Q: A tyrosine on a helix marks a site on a phage tail protein from Pseudoalteromonas rubra, and the candidate binder is a nanobody.

The target is: MKLKKLANLKNVRIEMPIDFELGGVAFKFTALVKLVTQADIDDINKNKTSDPEIVSQLLVGWTGFTDEGEDVPYSQGVKAEMLAFPGIANRLATACLQAQYAVQEKN

The starting nanobody is: EVQLQASGGGLVQAGGSLRLSCAASRSILRYFTVGWYRQAPGKQRELVASIGFDGNTNYPDSVKGRFAISRDNAENTVYLQMNSLKPEDTAVYYCNTPIYGRGEFWGQGTQVTVSS

This is the structural model for those sequences.
């Protein structure tokens, strides 16, 4: 790799604000999203990768997530529970892909 | 290489209708806002419709009620239905989304000509 600073991008986590309601239930936190290459995005497109799988590949943490006033640490278990709901999976996949282009769409 | 292709333009009489298509080869298009823009000679490019990832649409007053944007995620295509066309709608029409770059890259558009 001729530009050595590019190796540091593997450790970058893009902060993406999450703020939406599904059926009157609020989801508000900061998603931590892994940065990937254009080749990785092309694979997602070619394989028609599902929303839950996009999130599984790209969402690597969160901060500021609460449930009834209690902090919800990032865990694969909580992530899997949320991904079971198509509406949540879609919103999280959207944030993950928008992070790659530094774009924040209105909820 | 053009990865977002606008088509469907043509010559139409005032009061007529046209449907423009914006097709993408990338399935991730559904995660981004897609906008339709137009530019007449000697004028600045203007937004005429947008549709967000959540289906929210937006229109300027000049076309509201006459133009309708829609998205078909299964076909990876965004449409602009233009009704009650007027000579002042004559322009080159473009579609754009952030996944193909930002700023001034617009590619080729599709010509719409409305005769009186």
């Amino acid at each position: 790799m001729k530009l050595k600073k590019l190796a540091n991008l593997k450790n970058v986590r893009i902060e993406m604000p999450i703020d939406f309601e599904l059926g009157g239930v609020a989801f508000k936190f900061t998603a931590l999203v892994k940065l990937v290459t254009q080749a990785d995005i092309d694979d997602i497109n070619k394989n028609k990768t599902s929303d839950p799988e996009i999130v599984s590949q790209l969402l690597v943490g969160w901060t500021g997530f609460t449930d009834e006033g209690e902090d919800v640490p990032y865990s694969q278990g909580v992530k899997a529970e949320m991904l079971a709901f198509p509406g949540i999976a879609n919103r999280l996949a959207t944030a993950c892909l928008q992070a790659q282009y530094a774009v924040q769409e209105k909820n | 290489e053009v990865q977002l292709q606008a088509s469907g333009g043509g010559l139409v009489q005032a009061g007529g209708s046209l449907r423009l298509s914006c097709a993408a080869s990338r399935s991730i298009l559904r995660y981004f806002t897609v906008g339709w823009y137009r530019q007449a000679p000697g004028k600045q490019r203007e937004l005429v419709a947008s549709i967000g990832f959540d289906g929210n649409t937006n229109y300027p007053d000049s076309v509201k009620g006459r133009f309708a944007i829609s998205r078909d995620n299964a076909e990876n295509t965004v449409y602009l239905q233009m009704n009650s066309l007027k000579p002042e709608d004559t322009a080159v029409y473009y579609c754009n989304t952030p996944i193909y770059g930002r700023g001034e890259f617009w590619g080729q558009g599709t010509q719409v000509t409305v005769s009186s």

How do they meet?

A: All structures and outcomes here are computed predictions of the interface, not measurements. Numbering is sequential along each chain, not an antibody scheme. The target's tyrosine, Tyr101, meets binder Phe32 in CDR1 and Ile99 and Arg102 in CDR3. CDR1 also reaches target Asp42, Asn45 and Asp51, while binder Thr33 and CDR2's Phe53 meet the target's tail around Glu105.

Q: Is F32L+F53L a predicted gain, loss or neutral for binding?

A: A loss. Binder Phe32 lies against target Leu97, Gln98 and Tyr101, and Phe53 spans target Arg91, Thr94 and the tail. Leucines may cover less surface than rings, but the variant has no reliable placement to confirm that.

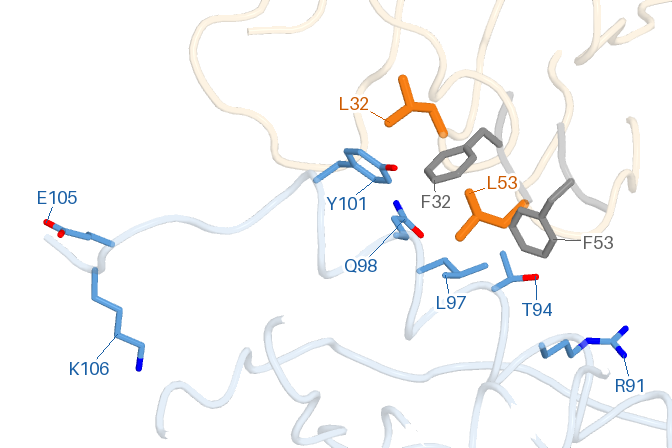
F32L and F53L, old side chains gray and new ones orange, with target residues including Thr94, Leu97 and Tyr101 in blue. Throughout, dashed lines are the polar contacts of just the one model drawn; the text follows the consensus of the predictions, so the two can differ.

Q: Does Y31G+F53Y improve predicted binding?

A: No, it regresses, and its position is uncertain. Binder Tyr31 hydrogen-bonds to target Asp51 and nestles against Ile54, Ala93, Thr94 and Leu97. Glycine removes that whole side chain, a plausible cost, though the added hydroxyl at 53 could also matter.

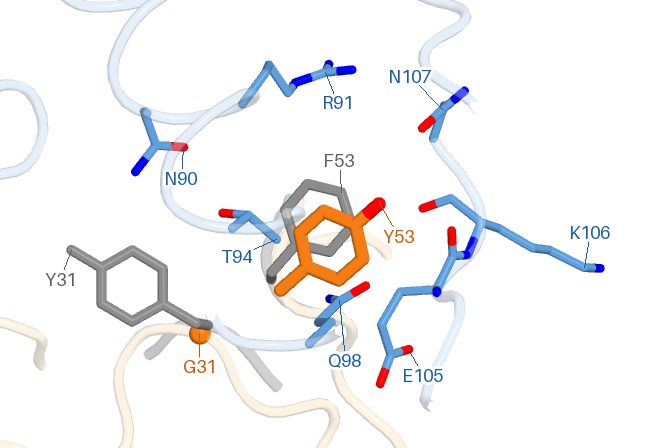
Y31G and F53Y laid onto the earlier pose, near target Thr94, Gln98 and Glu105.

Q: How would you describe the impact of Y31F+T33R+D54L?

A: Negative for predicted binding. The binder gives up the hydroxyls that Tyr31 offers target Asp51 and Thr33 offers target Glu105. Its Asp54 only grazes the tail. No dependable new contacts emerge to separate these effects.

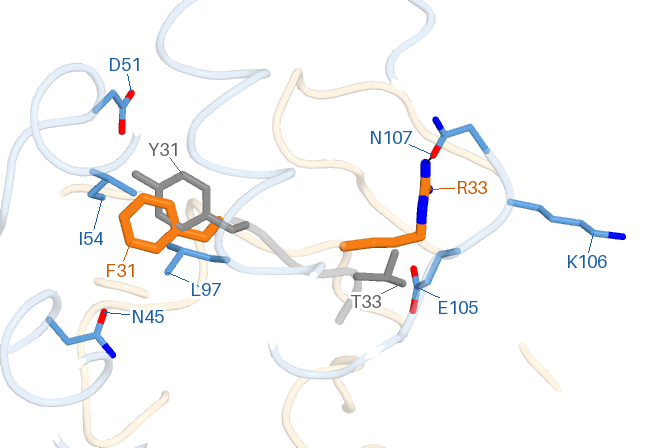
Y31F and T33R with target Asp51, Leu97 and Glu105.

Q: What label fits I28Q+R30T+F53T?

A: A predicted loss, without a settled arrangement. Binder Ile28 turns polar beside target Leu97, Arg30 loses the charge that pairs with target Asp51, and position 53 loses its ring. Any of these could contribute.

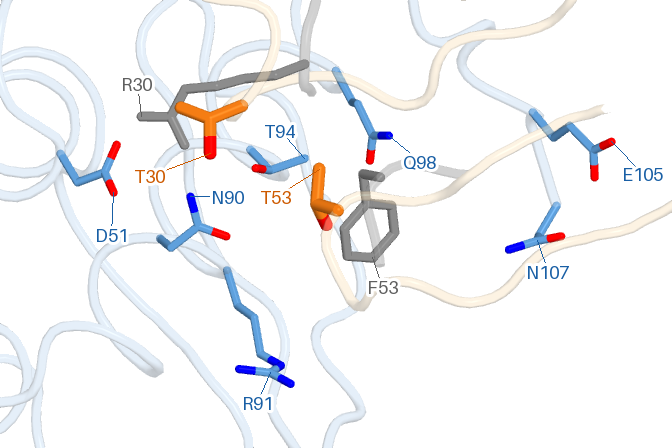
F53T and R30T with target Asp51, Arg91 and Thr94.

Q: Is P98I+R102G an improvement?

A: No, a predicted regression. In CDR3, Pro98 rests on target Val103, and Arg102 hydrogen-bonds to the backbone of target Tyr101. Removing proline and adding glycine may loosen the loop, though the new geometry is unresolved.

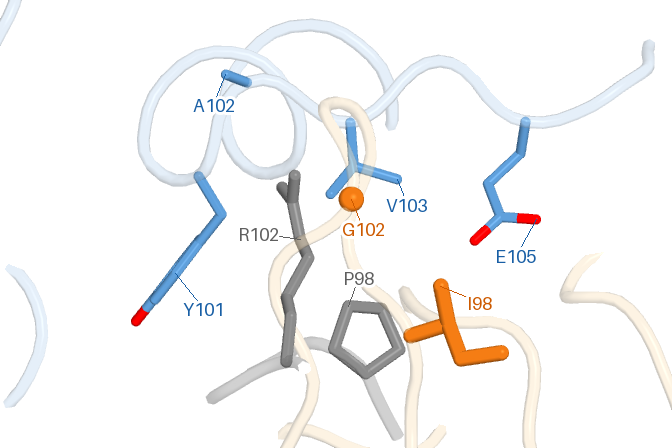
R102G and P98I laid onto the earlier pose, near target Tyr101 and Val103.

Q: What impact is expected from R26N+T33R?

A: Positive, most likely, making it the best design so far. Binder Asn26 keeps contact with target Asn45 but gives up arginine's salt bridge to Asp42. Binder Arg33 keeps the backbone hydrogen bond to target Glu105, with packing replacing threonine's side-chain bond. A positive charge near glutamate may help, but the contacts don't clearly explain the gain.

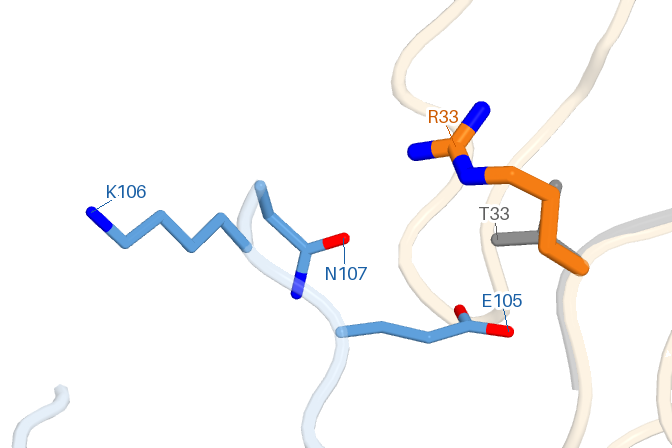
T33R with target Glu105, Lys106 and Asn107.

Q: Building on that, is F32R+Y100S a gain, loss or neutral?

A: A large predicted loss, with no trustworthy placement. Binder Tyr100 only brushes the target, so suspicion falls on position 32, where a charge replaces the ring against target Leu97 and Tyr101.

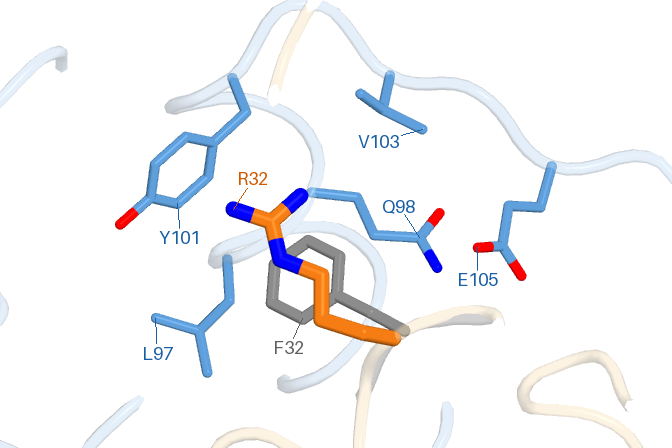
F32R laid onto the earlier pose, near target Leu97, Gln98 and Tyr101.

Q: Does I28V+Y31R+G52L improve binding?

A: No, it is predicted to be far worse. Arginine at binder position 31 could in principle pair with target Asp51, but probably suits the nonpolar patch around Ile54 and Leu97 poorly. Binder Ile28 also shrinks, and Gly52 gains bulk near target Glu105. The resulting contacts are unclear.

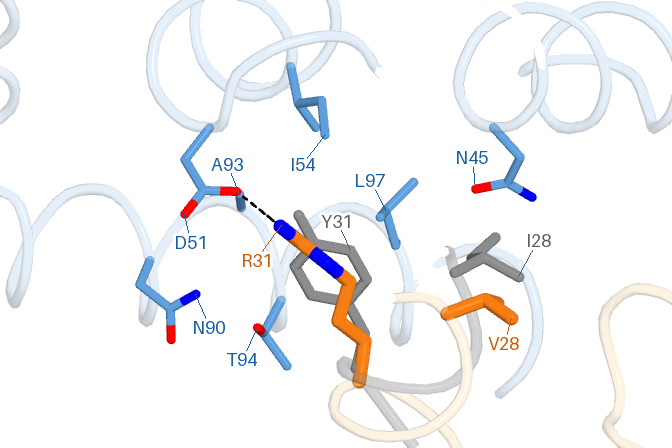
Y31R and I28V with target Asp51, Ile54 and Leu97.

Q: How does F32Y+F53P+D54N affect binding?

A: Very negatively, in the prediction, with no convincing fit. Binder position 32 gains a hydroxyl to accommodate, while proline removes the ring against target Arg91 and Thr94 and may distort CDR2. Binder Asp54 has little contact to lose.

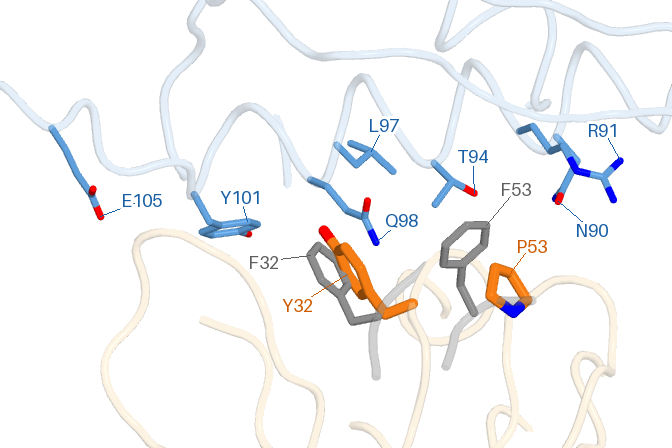
F32Y and F53P with target Arg91, Thr94 and Tyr101.

Q: Gain, loss or neutral for D54H+R102M?

A: A predicted loss. Both binder positions have little contact beforehand; now His54 meets target Arg91 and Met102 meets target Tyr101. However, binder Phe53 loses its own contact with Arg91, so the new packing may not repay what is lost.

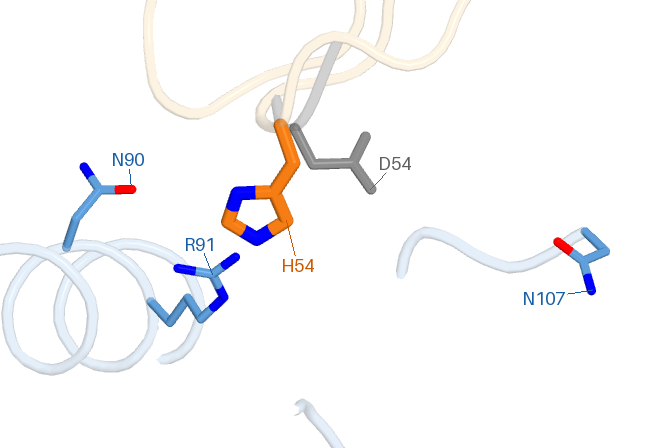
D54H with target Asn90, Arg91 and Asn107.

Q: Does N26G+I99P represent an improvement?

A: Yes, a predicted improvement, and it becomes the best design so far. Binder Pro99 sits against target Tyr101 as isoleucine does, and may stiffen CDR3. Binder Gly26 hardly reaches target Asn45, but neighbouring Ser25 gains a backbone hydrogen bond to it, while Ile28 leaves target Leu97. Backbone shape may be responsible, though neither substitution is isolated.

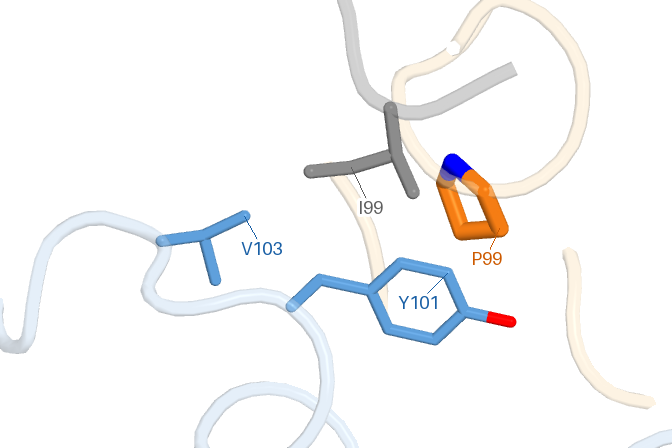
I99P with target Tyr101 and Val103.

Q: What is the impact of R30W+P99F+Y100R?

A: Strongly negative for predicted binding. Binder Arg30 loses its salt bridge to target Asp51, a bulky ring replaces compact Pro99 beside target Tyr101, and peripheral position 100 gains a charge. Crowding is possible, but the complex is too uncertain to tell.

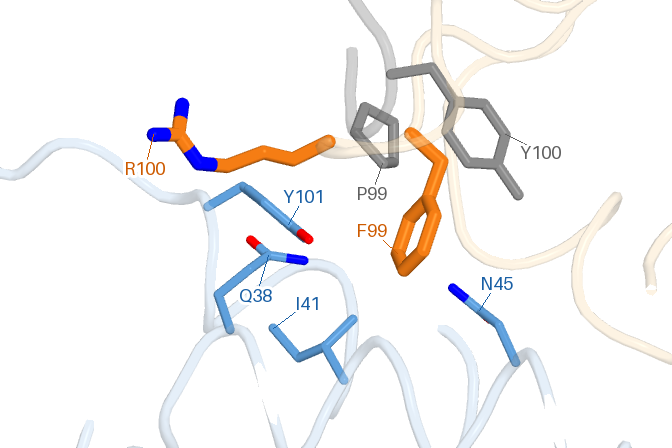
P99F and Y100R with target Ile41, Asn45 and Tyr101.

Q: How would you label G26R+D54L?

A: A predicted loss. Binder Arg26 regains the salt bridge to target Asp42, Leu54 finds target Asn107, and Arg33 forms a salt bridge and backbone hydrogen bond with target Glu105. Meanwhile, binder Ser25 loses its bond to target Asn45, and Phe53 leaves target Arg91. Extra salt bridges don't guarantee a better design.

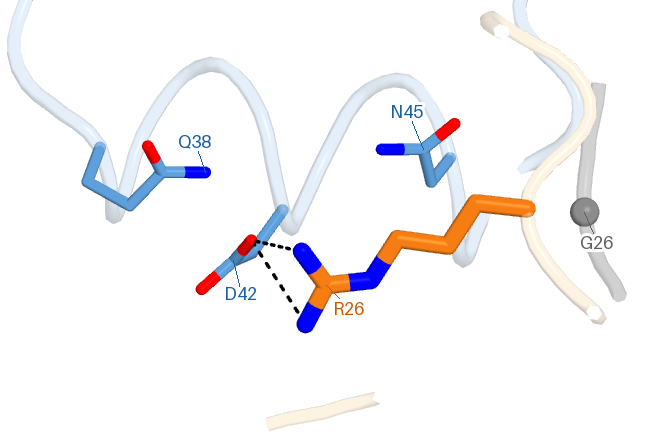
G26R with target Gln38, Asp42 and Asn45.

Q: Is binding improved by Y31L+F53G+P99L?

A: No, a large regression is predicted, with no clear binding mode. Leucine at binder position 31 stays nonpolar but cannot hydrogen-bond to target Asp51. Glycine removes the side chain against target Arg91 and Thr94, and CDR3 loses a proline's constraint.

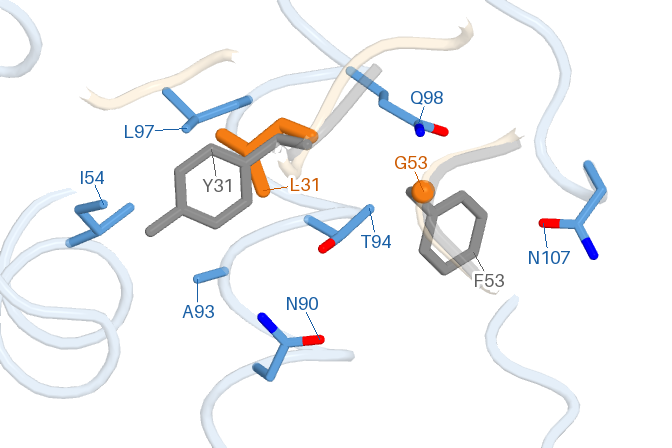
Y31L and F53G laid onto the earlier pose, near target Ile54, Thr94 and Leu97.

Q: What effect does Y31S+R33N have?

A: A strongly negative one on predicted binding. Binder Arg33 only skims target Asn107 here, so position 31 seems the likelier cause. Serine keeps a hydroxyl but is probably too short to span target Asp51 and Leu97. Where the variant sits is uncertain.

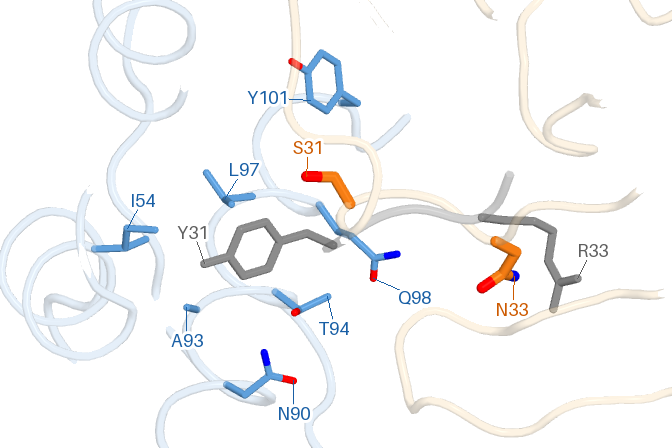
Y31S and R33N with target Ile54, Thr94 and Leu97.

Q: Is S27P+R33T+F53L a gain, loss or neutral?

A: A predicted gain, and the new best design so far. The binder shifts. Its Pro27 lies against target Asn45 and Lys48, giving up serine's backbone bond to Asn45, while binder Ser25 switches to a side-chain bond there. Restored Thr33 bonds to target Glu105 through both backbone and side chain. Binder position 53 moves from target Arg91 and Thr94 to Glu105 and Asn107. A closer fit to the tail may explain the shared gain.

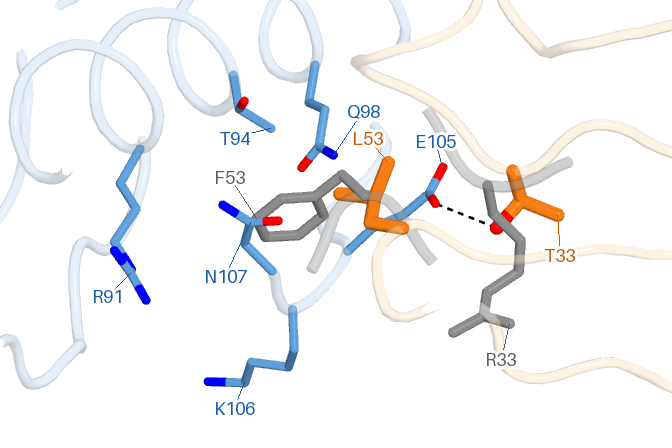
F53L and R33T with target Arg91, Glu105 and Asn107.

Q: Does G26Y+F32I+L53W improve on that?

A: No, predicted binding is far worse, and no placement is credible. Binder Gly26 has a backbone bond to target Asn45, which tyrosine might disturb. Isoleucine removes the flat ring against target Leu97, Gln98, Tyr101 and Val103, and tryptophan may crowd the tail.

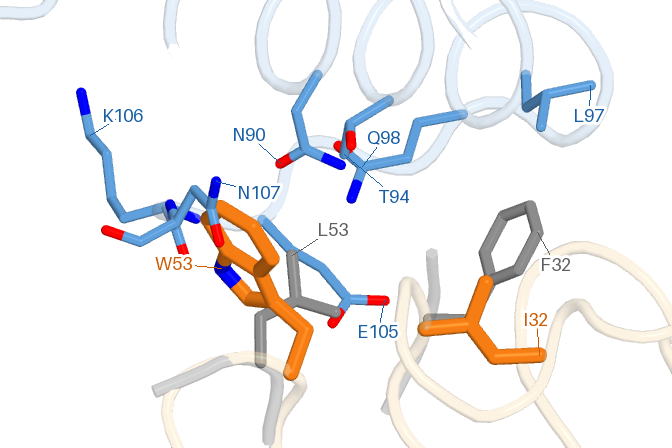
F32I and L53W laid onto the earlier pose, near target Leu97, Glu105 and Asn107.

Q: How would you describe the impact of F32A+T33R+Y100F?

A: Very negative, by prediction, with the new contacts unresolved. Binder Thr33 loses its hydroxyl bond to target Glu105, but arginine there appears in an earlier gain, and binder Tyr100 is marginal. Cutting Phe32's side chain to a methyl is the likeliest cause.

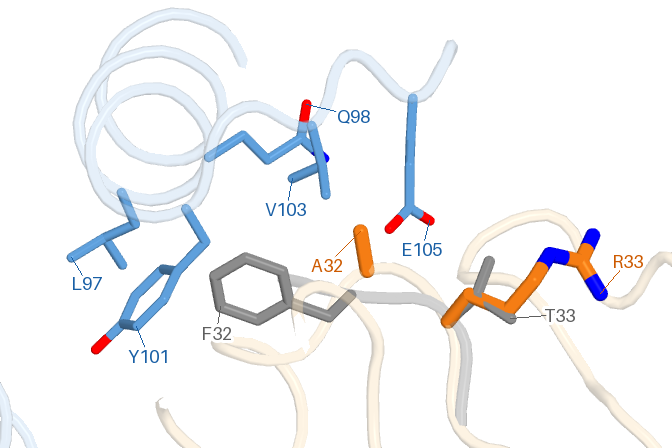
F32A and T33R laid onto the earlier pose, near target Leu97, Tyr101 and Glu105.

Q: What label does P99I+Y100P get?

A: A predicted loss. Binder Ile99 still meets target Tyr101, and Pro100 merely grazes target Ala102, but the nanobody shifts. Its Val2 reaches target Tyr101, and its Gly26 makes backbone bonds to target Gln38 and Tyr101. Binder Ser25 and Pro27 lose their hold on the target's Asn45 and Lys48 patch, which may outweigh those additions.

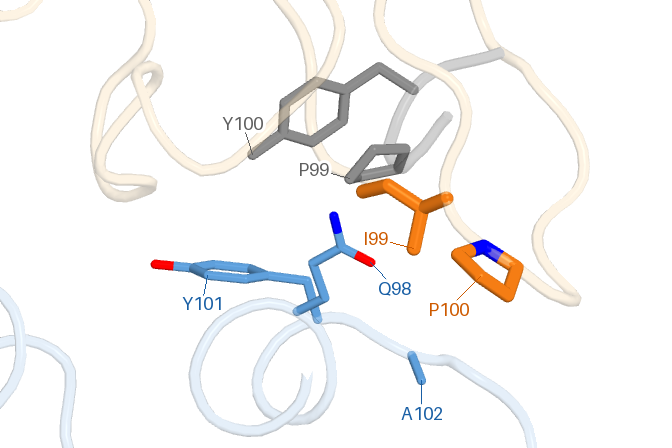
Y100P and P99I, with the old binder laid onto the new pose, near target Gln98, Tyr101 and Ala102.

Q: Which design is best overall?

A: The one carrying R26G+S27P+F53L+I99P relative to the start. It is predicted to be far better than the starting nanobody, with moderate confidence in its interface.

Its sequence is: EVQLQASGGGLVQAGGSLRLSCAASGPILRYFTVGWYRQAPGKQRELVASIGLDGNTNYPDSVKGRFAISRDNAENTVYLQMNSLKPEDTAVYYCNTPPYGRGEFWGQGTQVTVSS

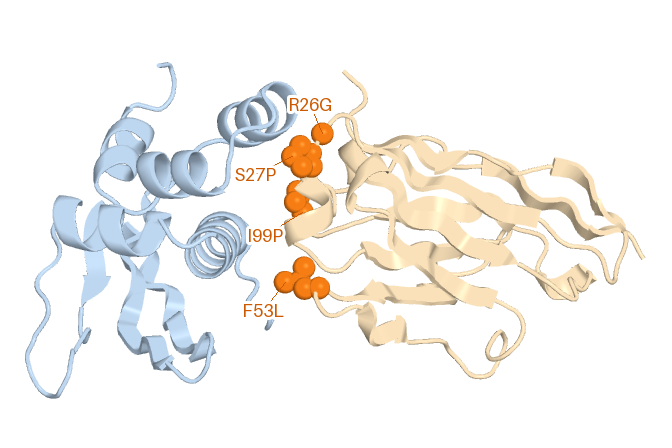
The whole final complex, target pale blue and binder pale orange, with side chains that differ from the start as orange spheres.

Q: What does this target want from a binder?

A: The predictions favor an aromatic pair in CDR1: Tyr31, bonding to target Asp51 while covering Thr94 and Leu97, and Phe32, lying against target Leu97, Gln98, Tyr101 and Val103. Every variant replacing either fares worse, although each also carries other substitutions.

Around that pair, they favor compact side chains in combination. Binder residues 25 to 28, including Gly26 and Pro27, gather around target Asn45. Binder Thr33 supplies hydrogen bonds to target Glu105, with nonpolar Leu53 against the same tail, and binder Pro98 and Pro99 rest on target Tyr101. The predictions argue against small, aliphatic or charged replacements for the aromatic pair, and against adding salt bridges or peripheral packing at the expense of existing contacts, especially those around target Asn45.